Biochemist: The target is a DNA primase/nucleoside triphosphatase C-terminal domain-containing protein from an unclassified Arthrobacter.

Target sequence: MNSPQIRLFLRDCIVRDETTDDALDLDAAYGLYVSWCVLNRKIPVPDHTFRTALHLEGIRPRKQGRTHILPGLRMTGPAATDYILNSSPNWAEGDPIDGQPFAPAAG

Starting nanobody, numbered sequentially: QVQLQESGGGLVQPGGSLRLSCAASGSLFRFFLVGWYRQAPGKQRELVAAIEIEGDTVYADSVKGRFTISRDNAKNTVYLQMNSLKPEDTAVYYCTAWPLTRPRAYWGQGTQVTVSS

Modelled complex:
Amino acid sequence: MNSPQIRLFLRDCIVRDETTDDALDLDAAYGLYVSWCVLNRKIPVPDHTFRTALHLEGIRPRKQGRTHILPGLRMTGPAATDYILNSSPNWAEGDPIDGQPFAPAAG
Amino acid sequence: QVQLQESGGGLVQPGGSLRLSCAASGSLFRFFLVGWYRQAPGKQRELVAAIEIEGDTVYADSVKGRFTISRDNAKNTVYLQMNSLKPEDTAVYYCTAWPLTRPRAYWGQGTQVTVSS
């Protein structure tokens, strides 16, 4: 289950940054992994296998509402650039115009 | 929450230069990638240039050698230096930014660049 492939992905694409509040979205992490696989001519494992491999590497997702996050992690590297640029929404799909349209309500 | 404010657009003759600026309301260190897209009338929006947090850059083939992107983290500003401008560079130019942790773009309002004799 601990594929050398997953360790290489983590080394190439993921940075631990414990000094920040930022948390990597788990779905984004998988999307980045798939993009990394394409760039490196690797066959990606399924999402559930990827999640198990993260857990075995000591990366434990936390629930935040209906999503899962990876606290203290962020993306890096050329695969992240390609992932971001290939997954950017087009103008017509509900992109925020001029940034955020409103401030969130105080919680 | 993040706002991006473009400036520097305008009318310029072919062969001229312009420098676009994009000021972020927050720290640029919160963004993995910052860049510029453009959209000409009747055309699809296209990437022009982007610069990642470590300084690596991406350029569209049509602007390589003529445009230079840079970021000034102290001023929370990204610049696009546009040299040797051509009429086909005429478009609305949009500043974009992507966070470190998800592929969600923030967009500026756009600034018009017109290259005409």
């Amino acid at each position: 289950m601990n594929s050398p492939q997953i360790r290489l992905f983590l080394r190439d694409c993921i940075v631990r940054d414990e000094t920040t509040d930022d948390a990597l979205d788990l779905d984004a992490a998988y999307g980045l992994y798939v993009s990394w696989c394409v760039l490196n001519r690797k066959i990606p494992v399924p999402d559930h296998t990827f999640r198990t491999a993260l857990h075995l590497e000591g990366i434990r997702p936390r629930k935040q509402g209906r999503t899962h996050i990876l606290p203290g992690l962020r993306m890096t590297g050329p695969a992240a650039t390609d992932y971001i640029l290939n997954s950017s929404p087009n103008w017509a799909e509900g992109d925020p115009i001029d940034g955020q349209p409103f401030a969130p309500a105080a919680g | 929450q993040v706002q991006l404010q473009e400036s520097g657009g305008g009318l310029v003759q072919p062969g001229g230069s312009l420098r676009l600026s994009c000021a972020a309301s927050g720290s640029l260190f919160r963004f993995f990638l910052v860049g510029w897209y453009r959209q000409a009338p009747g055309k699809q929006r296209e990437l022009v240039a982007a610069i990642e947090i470590e300084g690596d850059t991406v350029y569209a083939d049509s602007v390589k050698g003529r445009f230079t992107i840079s970021r000034d983290n102290a001023k929370n500003t990204v610049y696009l230096q546009m040299n040797s401008l051509k009429p086909e560079d005429t478009a609305v130019y949009y500043c974009t930014a992507w966070p470190l942790t998800r592929p969600r773009a923030y967009w500026g309002q756009g600034t018009q660049v017109t290259v005409s004799s």

Structural biologist: Every structure and outcome here is a computer prediction, with nothing measured in a lab.

Biochemist: The first candidate is Leu100→Phe/Arg102→Ala, in the nanobody's CDR3. Leu100 rests on target Arg74 and shares a backbone hydrogen bond with Met75, while Arg102 grazes target Ala28 and Met75. What happens?

Structural biologist: This is predicted to improve binding greatly, and it becomes the reference. The nanobody shifts, Phe100 keeps the leucine's contacts, and Ala102 stays peripheral. An aromatic ring may suit arginine's flat, charged end, though the mutations aren't separated.

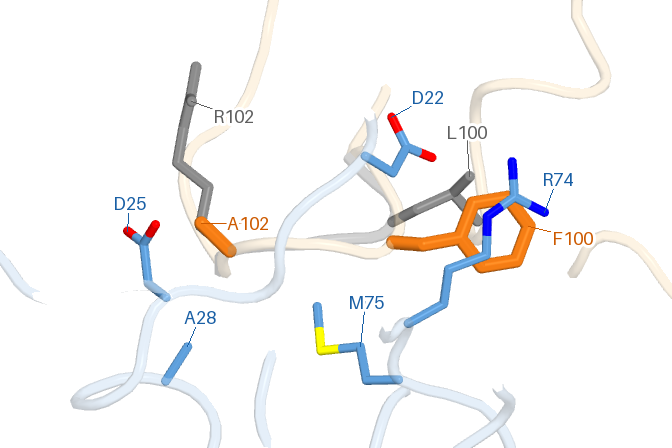
Leu100→Phe/Arg102→Ala near target Arg74, Met75 and Ala28, with old side chains gray, new ones orange and target residues blue. Only one of the repeated predictions is pictured each time, with dashes for its possible hydrogen bonds; the text counts only contacts that most of the models share.

Biochemist: What about Glu52→Asp/Ala102→Arg? Glu52, in CDR2, hydrogen-bonds to target Thr81, and Ala102 brushes target Asp25, Ala28 and Met75.

Structural biologist: The pair is expected to reduce affinity sharply. The shorter Asp52 loses the hydrogen bond, and Arg102 makes only glancing contact. The nanobody moves, and its Phe32 leaves target Thr76, Ala80 and Thr81, which may be the cost.

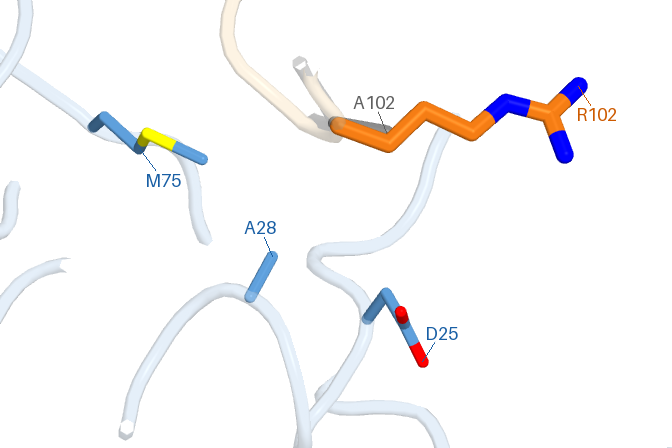
Ala102→Arg beside target Asp25, Ala28 and Met75.

Biochemist: And Phe100→Tyr/Thr101→Ser? Phe100 lies against target Arg74. Thr101 sits against target Asp22, Ala23 and Leu24, with a backbone hydrogen bond to Asp25.

Structural biologist: It is predicted to be strongly deleterious, and no reliable complex emerges. The ring gains a hydroxyl and threonine loses a methyl, either of which might disturb a close fit.

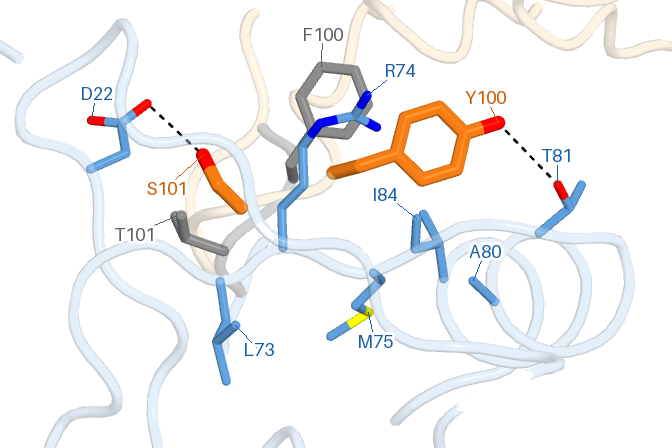
Phe100→Tyr/Thr101→Ser near target Asp22, Arg74 and Met75.

Biochemist: Suppose Glu52→Asp/Ala102→Arg comes with Ala105→Ser. Ala105, in CDR3, has no steady contact.

Structural biologist: That is expected to hurt badly. Arg102 forms a salt bridge with target Asp22, and Ser105 skims target Trp91. But the nanobody's Phe32 again loses the same partners, and the new charge pair apparently cannot compensate.

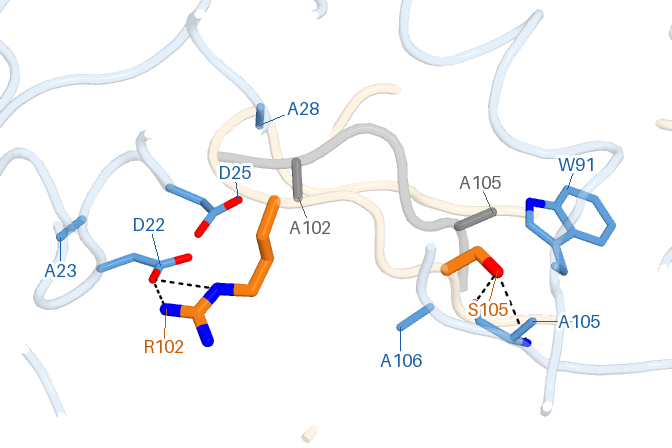
Ala102→Arg/Ala105→Ser near target Asp22, Asp25 and Trp91.

Biochemist: How does Phe32→Ile/Phe100→Ile fare? Phe32, in CDR1, nestles among target Thr76, Ala80, Thr81 and Ile84, while Phe100 covers target Arg74.

Structural biologist: Binding is predicted to be severely impaired, with no dependable placement. Isoleucine is still hydrophobic, so the loss of a broad, flat ring at either site may be what matters.

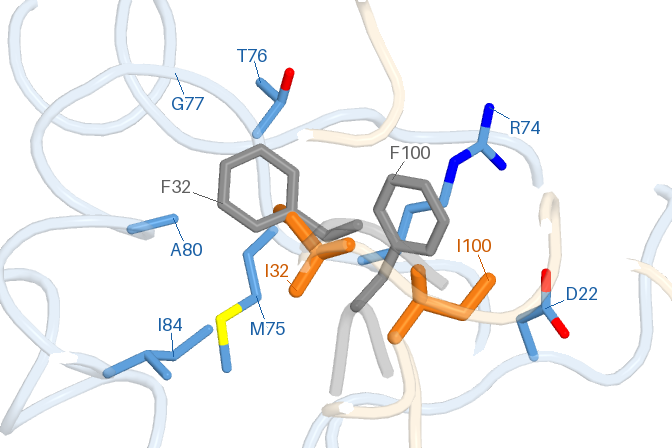
Phe32→Ile/Phe100→Ile near target Arg74, Thr76, Ala80 and Ile84.

Biochemist: Take Phe32→Arg/Thr101→Ser/Tyr106→Trp. Phe32 and Thr101 have the contacts just described, and CDR3's Tyr106 has no consistent partner.

Structural biologist: Affinity is expected to fall steeply, and the model finds no convincing arrangement. A charge in Phe32's largely nonpolar site is a plausible cause, though the other mutations could contribute.

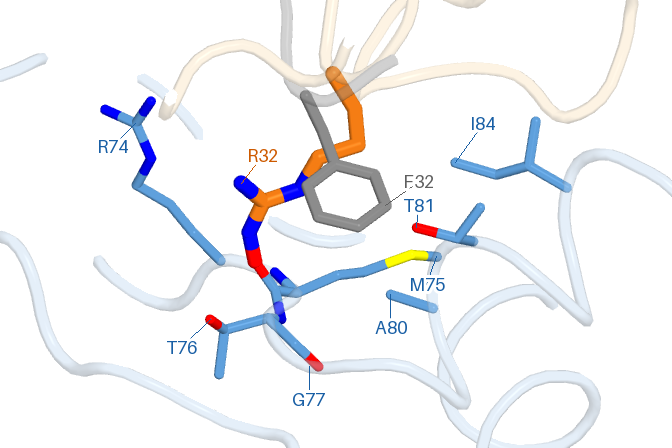
Phe32→Arg among target Thr76, Ala80, Thr81 and Ile84.

Biochemist: What of Phe29→Ser/Glu52→Asp/Ala105→Ser? Of these, only Glu52 holds a steady contact, with target Thr81. Phe29 is in CDR1.

Structural biologist: This is predicted to impair binding. The nanobody shifts, Ser29 finds no partner, and Ser105 brushes target Pro101. Asp52 gives up the hydrogen bond, though that alone may not explain the result.

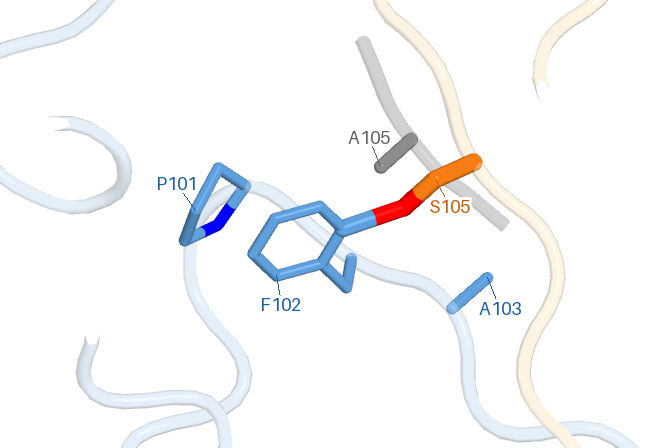
Ala105→Ser near target Pro101, Phe102 and Ala103.

Biochemist: Then Phe29→Ser/Glu52→Asp/Ala102→Arg? Again Phe29 has no steady partner, Glu52 bonds to target Thr81, and Ala102 sits lightly by target Asp25, Ala28 and Met75.

Structural biologist: This combination is expected to enhance affinity and becomes the reference, with all its mutations carried forward. Ser29 stays clear of the target, Asp52 and Arg102 only graze it, and framework Tyr37 gains contact with target Trp91. Ser29 is the sole difference from the unfavorable Glu52→Asp/Ala102→Arg candidate, so it matters in this background, but its contacts don't explain why.

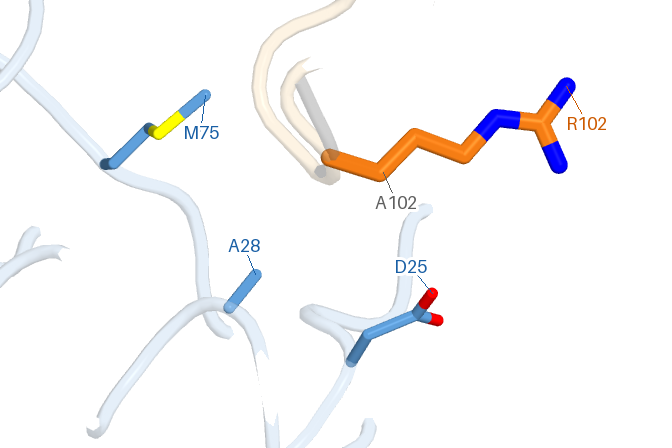
Ala102→Arg alongside target Asp25, Ala28 and Met75.

Biochemist: From there, consider Phe100→Tyr/Thr101→Ser/Ala105→Tyr. Phe100 and Thr101 make backbone bonds to target Met75 and Asp25, and Ala105 now skims target Ile97 through Gln100.

Structural biologist: A large loss of affinity is predicted. Tyr105 reaches target Trp91 and Ile97, but both backbone bonds disappear, and the nanobody's Pro103 leaves target Tyr83, Ile84 and Ser87. The added contact seems a poor trade for a well-seated CDR3.

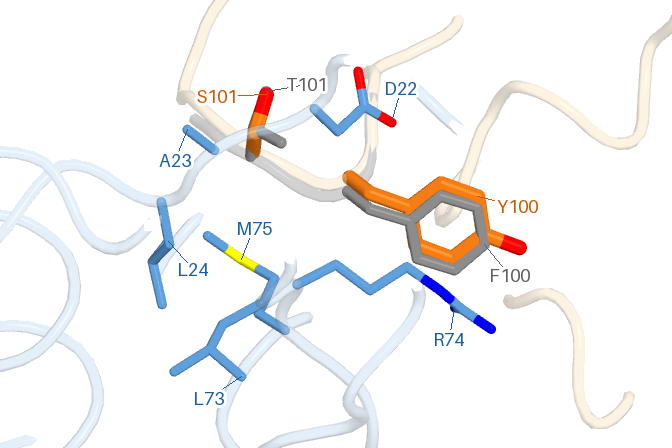
Phe100→Tyr/Thr101→Ser near target Asp22, Leu24, Arg74 and Met75.

Biochemist: And Pro99→Ala/Phe100→Tyr? Pro99, in CDR3, lightly touches target Met75, next to Phe100's contact with Arg74.

Structural biologist: It is expected to hurt considerably. Both positions keep their contacts, backbone bond included, although the nanobody moves. The contacts don't account for this; losing proline may loosen the loop, or the hydroxyl may fit poorly.

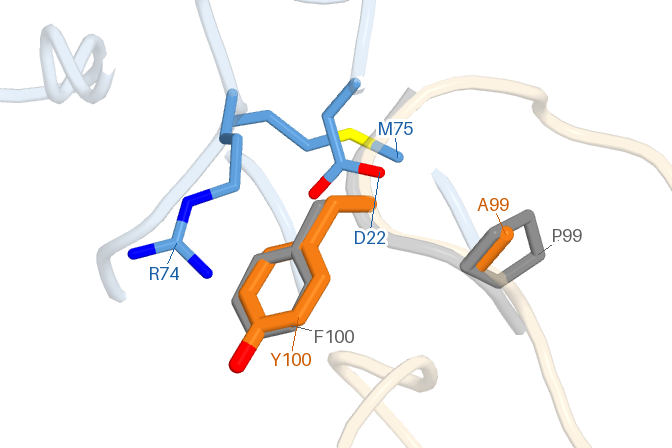
Pro99→Ala/Phe100→Tyr near target Asp22, Arg74 and Met75.

Biochemist: What about Phe32→Val/Leu33→Ala? These CDR1 neighbors both meet target Thr81 and Ile84, and Leu33 also reaches Leu85.

Structural biologist: They are predicted to be highly deleterious together, leaving no trustworthy complex. Smaller side chains probably cannot cover this hydrophobic face of the target's helix.

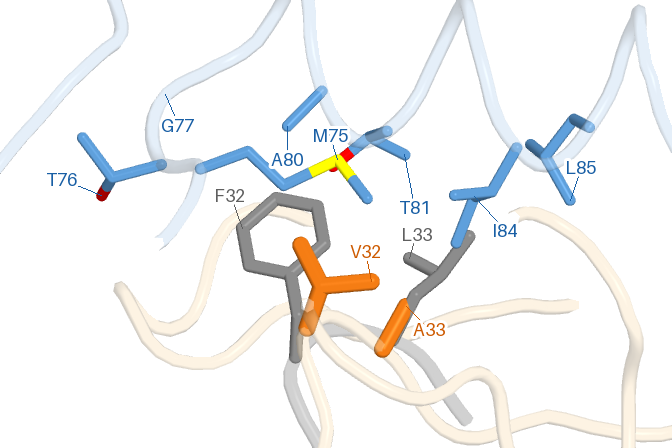
Phe32→Val/Leu33→Ala facing target Ala80, Thr81, Ile84 and Leu85.

Biochemist: Next is Phe32→His/Ala105→Arg. Phe32 occupies its site by target Ala80 and Ile84, and Ala105 skirts the target loop around Asp98.

Structural biologist: Affinity is expected to drop markedly. His32 stays in the site and hydrogen-bonds to target Thr81, while Arg105 hydrogen-bonds to target Ser88 and forms a salt bridge with Asp95. Yet the nanobody's Pro103 loses its hold on the helix. Polar bonds must repay the cost of shedding water, and these may not make up for lost packing.

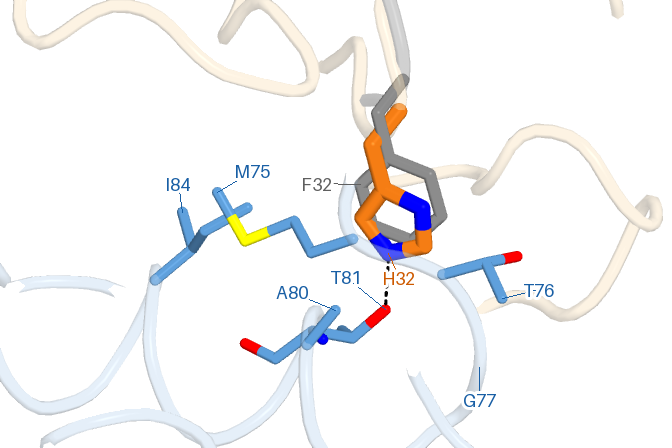
Phe32→His among target Thr76, Gly77, Ala80, Thr81 and Ile84.

Biochemist: How about Phe32→Asp/Arg104→Asn? Phe32 leans on the target helix, and CDR3's Arg104 forms a salt bridge with target Asp98.

Structural biologist: This is predicted to impair binding heavily, and the nanobody cannot be placed reliably. It puts a charge on a largely nonpolar patch and removes a complementary charge elsewhere, and either could be costly.

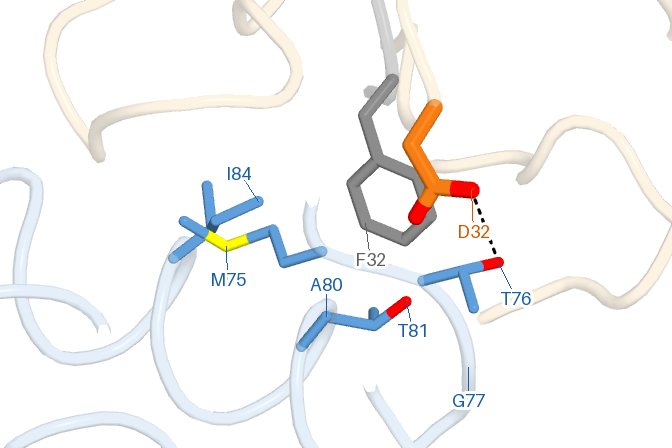
Phe32→Asp near target Thr76, Ala80, Thr81 and Ile84.

Biochemist: Asp52→Glu/Phe100→Leu restores starting residues. Asp52 only grazes target Thr81, while Phe100 lies on target Arg74. What is the effect?

Structural biologist: The reversal is expected to reduce affinity greatly, with no credible arrangement. That fits a preference for phenylalanine at 100, although Glu52 may also be unsuitable in this background.

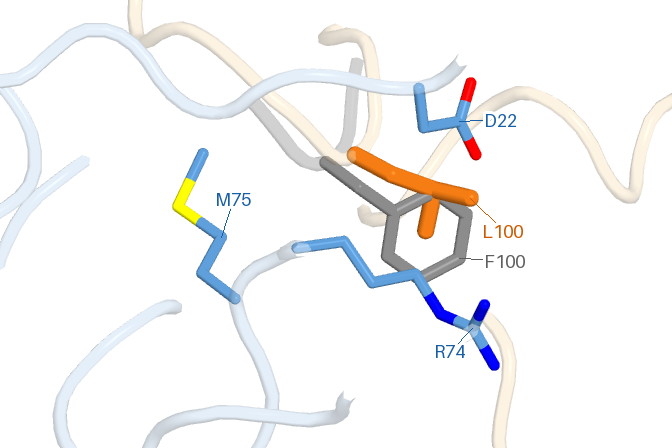
Phe100→Leu near target Asp22, Arg74 and Met75.

Biochemist: Consider Phe32→Tyr/Thr101→Met. Phe32 contacts target Thr76 and the helix, and Thr101 lies along target Asp22 through Asp25.

Structural biologist: The prediction is strongly deleterious, and the complex is too uncertain to read. Both side chains grow, so crowding at either site is possible.

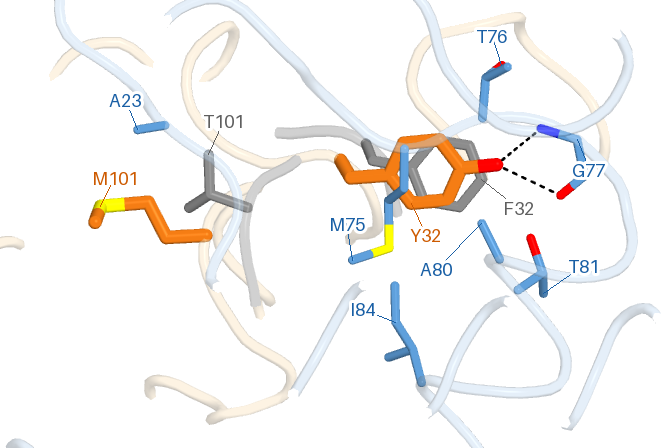
Phe32→Tyr/Thr101→Met near target Ala23, Thr76, Ala80 and Ile84.

Biochemist: And Phe100→Tyr/Thr101→Ser/Ala105→Lys? Phe100 and Thr101 supply the backbone bonds to target Met75 and Asp25, while Ala105 makes only faint contact.

Structural biologist: This is expected to hurt a great deal. Tyr100 still meets target Arg74, Ser101 rests on Ala23, and Lys105 reaches Trp91. However, the nanobody shifts, both backbone bonds go, and its Pro103 leaves the helix. As with tyrosine at 105, CDR3 appears to be unseated.

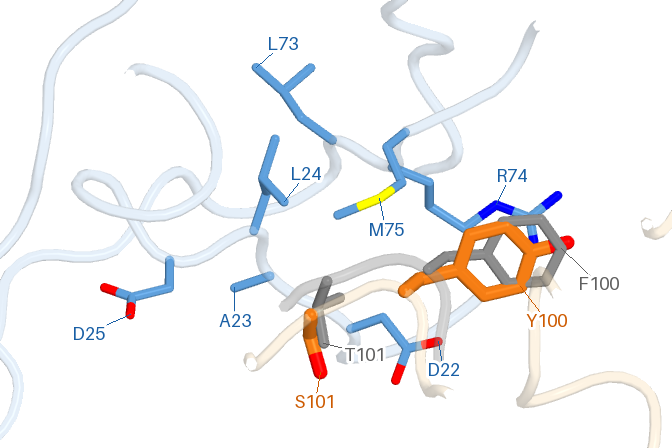
Phe100→Tyr/Thr101→Ser near target Ala23, Asp25, Arg74 and Met75.

Biochemist: What does Phe32→His/Phe100→Arg/Arg102→Tyr do? The phenylalanines contact the target's helix and Arg74, respectively, and Arg102 brushes target Asp25, Ala28 and Met75.

Structural biologist: It is predicted to impair binding substantially. His32 hydrogen-bonds to target Gly77 and Thr81, and Tyr102 settles against Asp25 and Ala28. Arg100 forms a salt bridge with target Asp22 but sits close to the like-charged Arg74. The nanobody moves, and its Thr101 loses the backbone bond to Asp25. Repulsion and disrupted pairing may outweigh the gains.

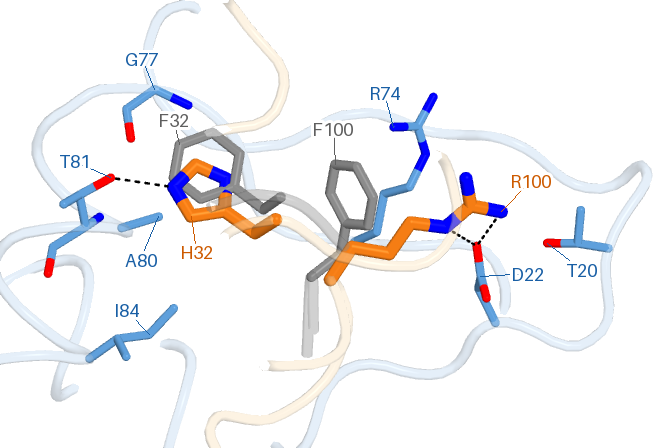
Phe32→His/Phe100→Arg near target Asp22, Arg74, Gly77 and Thr81.

Biochemist: Now Thr96→Val/Trp98→Pro/Tyr106→Ala, all in CDR3. Thr96 has no steady partner, Trp98 covers target Ile84 and Leu85, and Tyr106 now rests on target Pro101.

Structural biologist: Affinity is expected to be much reduced. Val96 gains target Trp91, but Pro98 keeps only Ile84, and Ala106 merely skims target Ala103. The nanobody's Phe100 trades target Arg74 and Met75 for Asp25 and Ala28. Removing large rings and constraining the backbone with proline probably reshapes the loop.

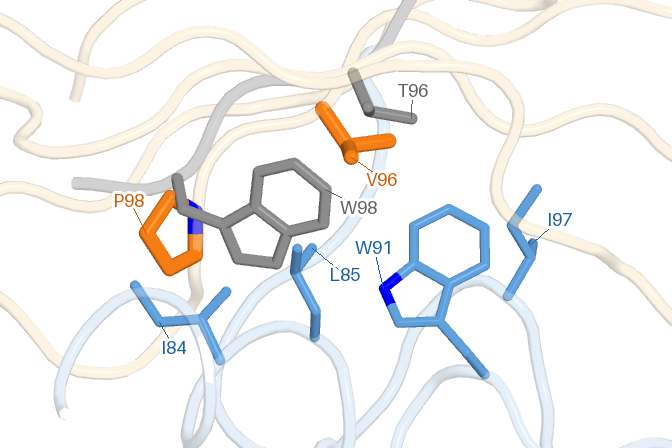
Thr96→Val/Trp98→Pro near target Ile84, Leu85, Trp91 and Ile97.

Biochemist: And Phe32→Asn/Asp52→Glu? Phe32 sits among target Thr76, Ala80, Thr81 and Ile84, and Asp52 lightly touches Thr81.

Structural biologist: Binding is predicted to be far weaker, with no well-defined complex. A small polar amide probably replaces the ring poorly, though Glu52's share is unknown.

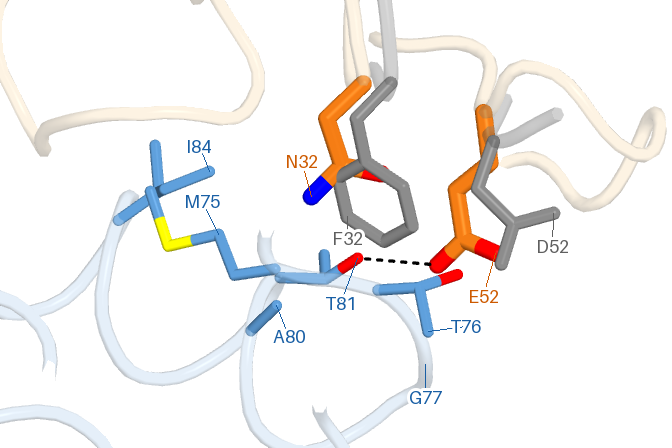
Phe32→Asn/Asp52→Glu near target Thr76, Ala80, Thr81 and Ile84.

Biochemist: Which design is best overall?

Structural biologist: The current reference, which differs from the start by Phe29→Ser/Glu52→Asp/Leu100→Phe, position 102 having returned to arginine. Its interface is confidently modelled, and it is predicted to bind far better than the starting nanobody.

Final sequence: QVQLQESGGGLVQPGGSLRLSCAASGSLSRFFLVGWYRQAPGKQRELVAAIDIEGDTVYADSVKGRFTISRDNAKNTVYLQMNSLKPEDTAVYYCTAWPFTRPRAYWGQGTQVTVSS

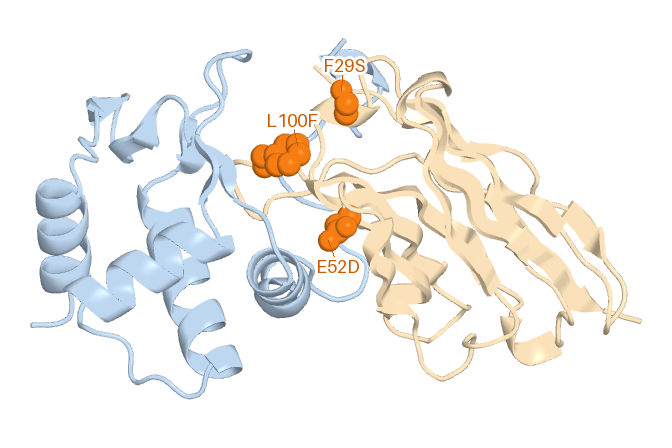
The whole final complex, with the target pale blue, the nanobody pale orange and side chains that differ from the start as orange spheres.

Biochemist: So what does this target want from a binder?

Structural biologist: The predictions favor hydrophobic coverage of the target's helix around Ala80, Ile84 and Leu85, supplied by the nanobody's Phe32, Leu33, Trp98 and Pro103, with help from Leu47 and Val58. They also favor a CDR3 that pairs its backbone with target Met75 and Asp25, with Phe100's ring against target Arg74 and a compact Thr101 beside target Ala23 and Leu24. At the edge, the nanobody's Arg104 complements target Asp98, and its Tyr37, Tyr106 and Trp107 meet target Trp91, Pro101 and Ile97, respectively. Ser29, Asp52 and Arg102 are favored as a set.

They disfavor replacing either Phe32 or Phe100, even with tyrosine, as well as resizing Thr101, shrinking Leu33 or Trp98, and putting bulky residues at 105. Those mutations all come in combinations, so individual blame is uncertain. Across these candidates, the predictions favor preserving close packing and backbone pairing over adding salt bridges or hydrogen bonds at their expense.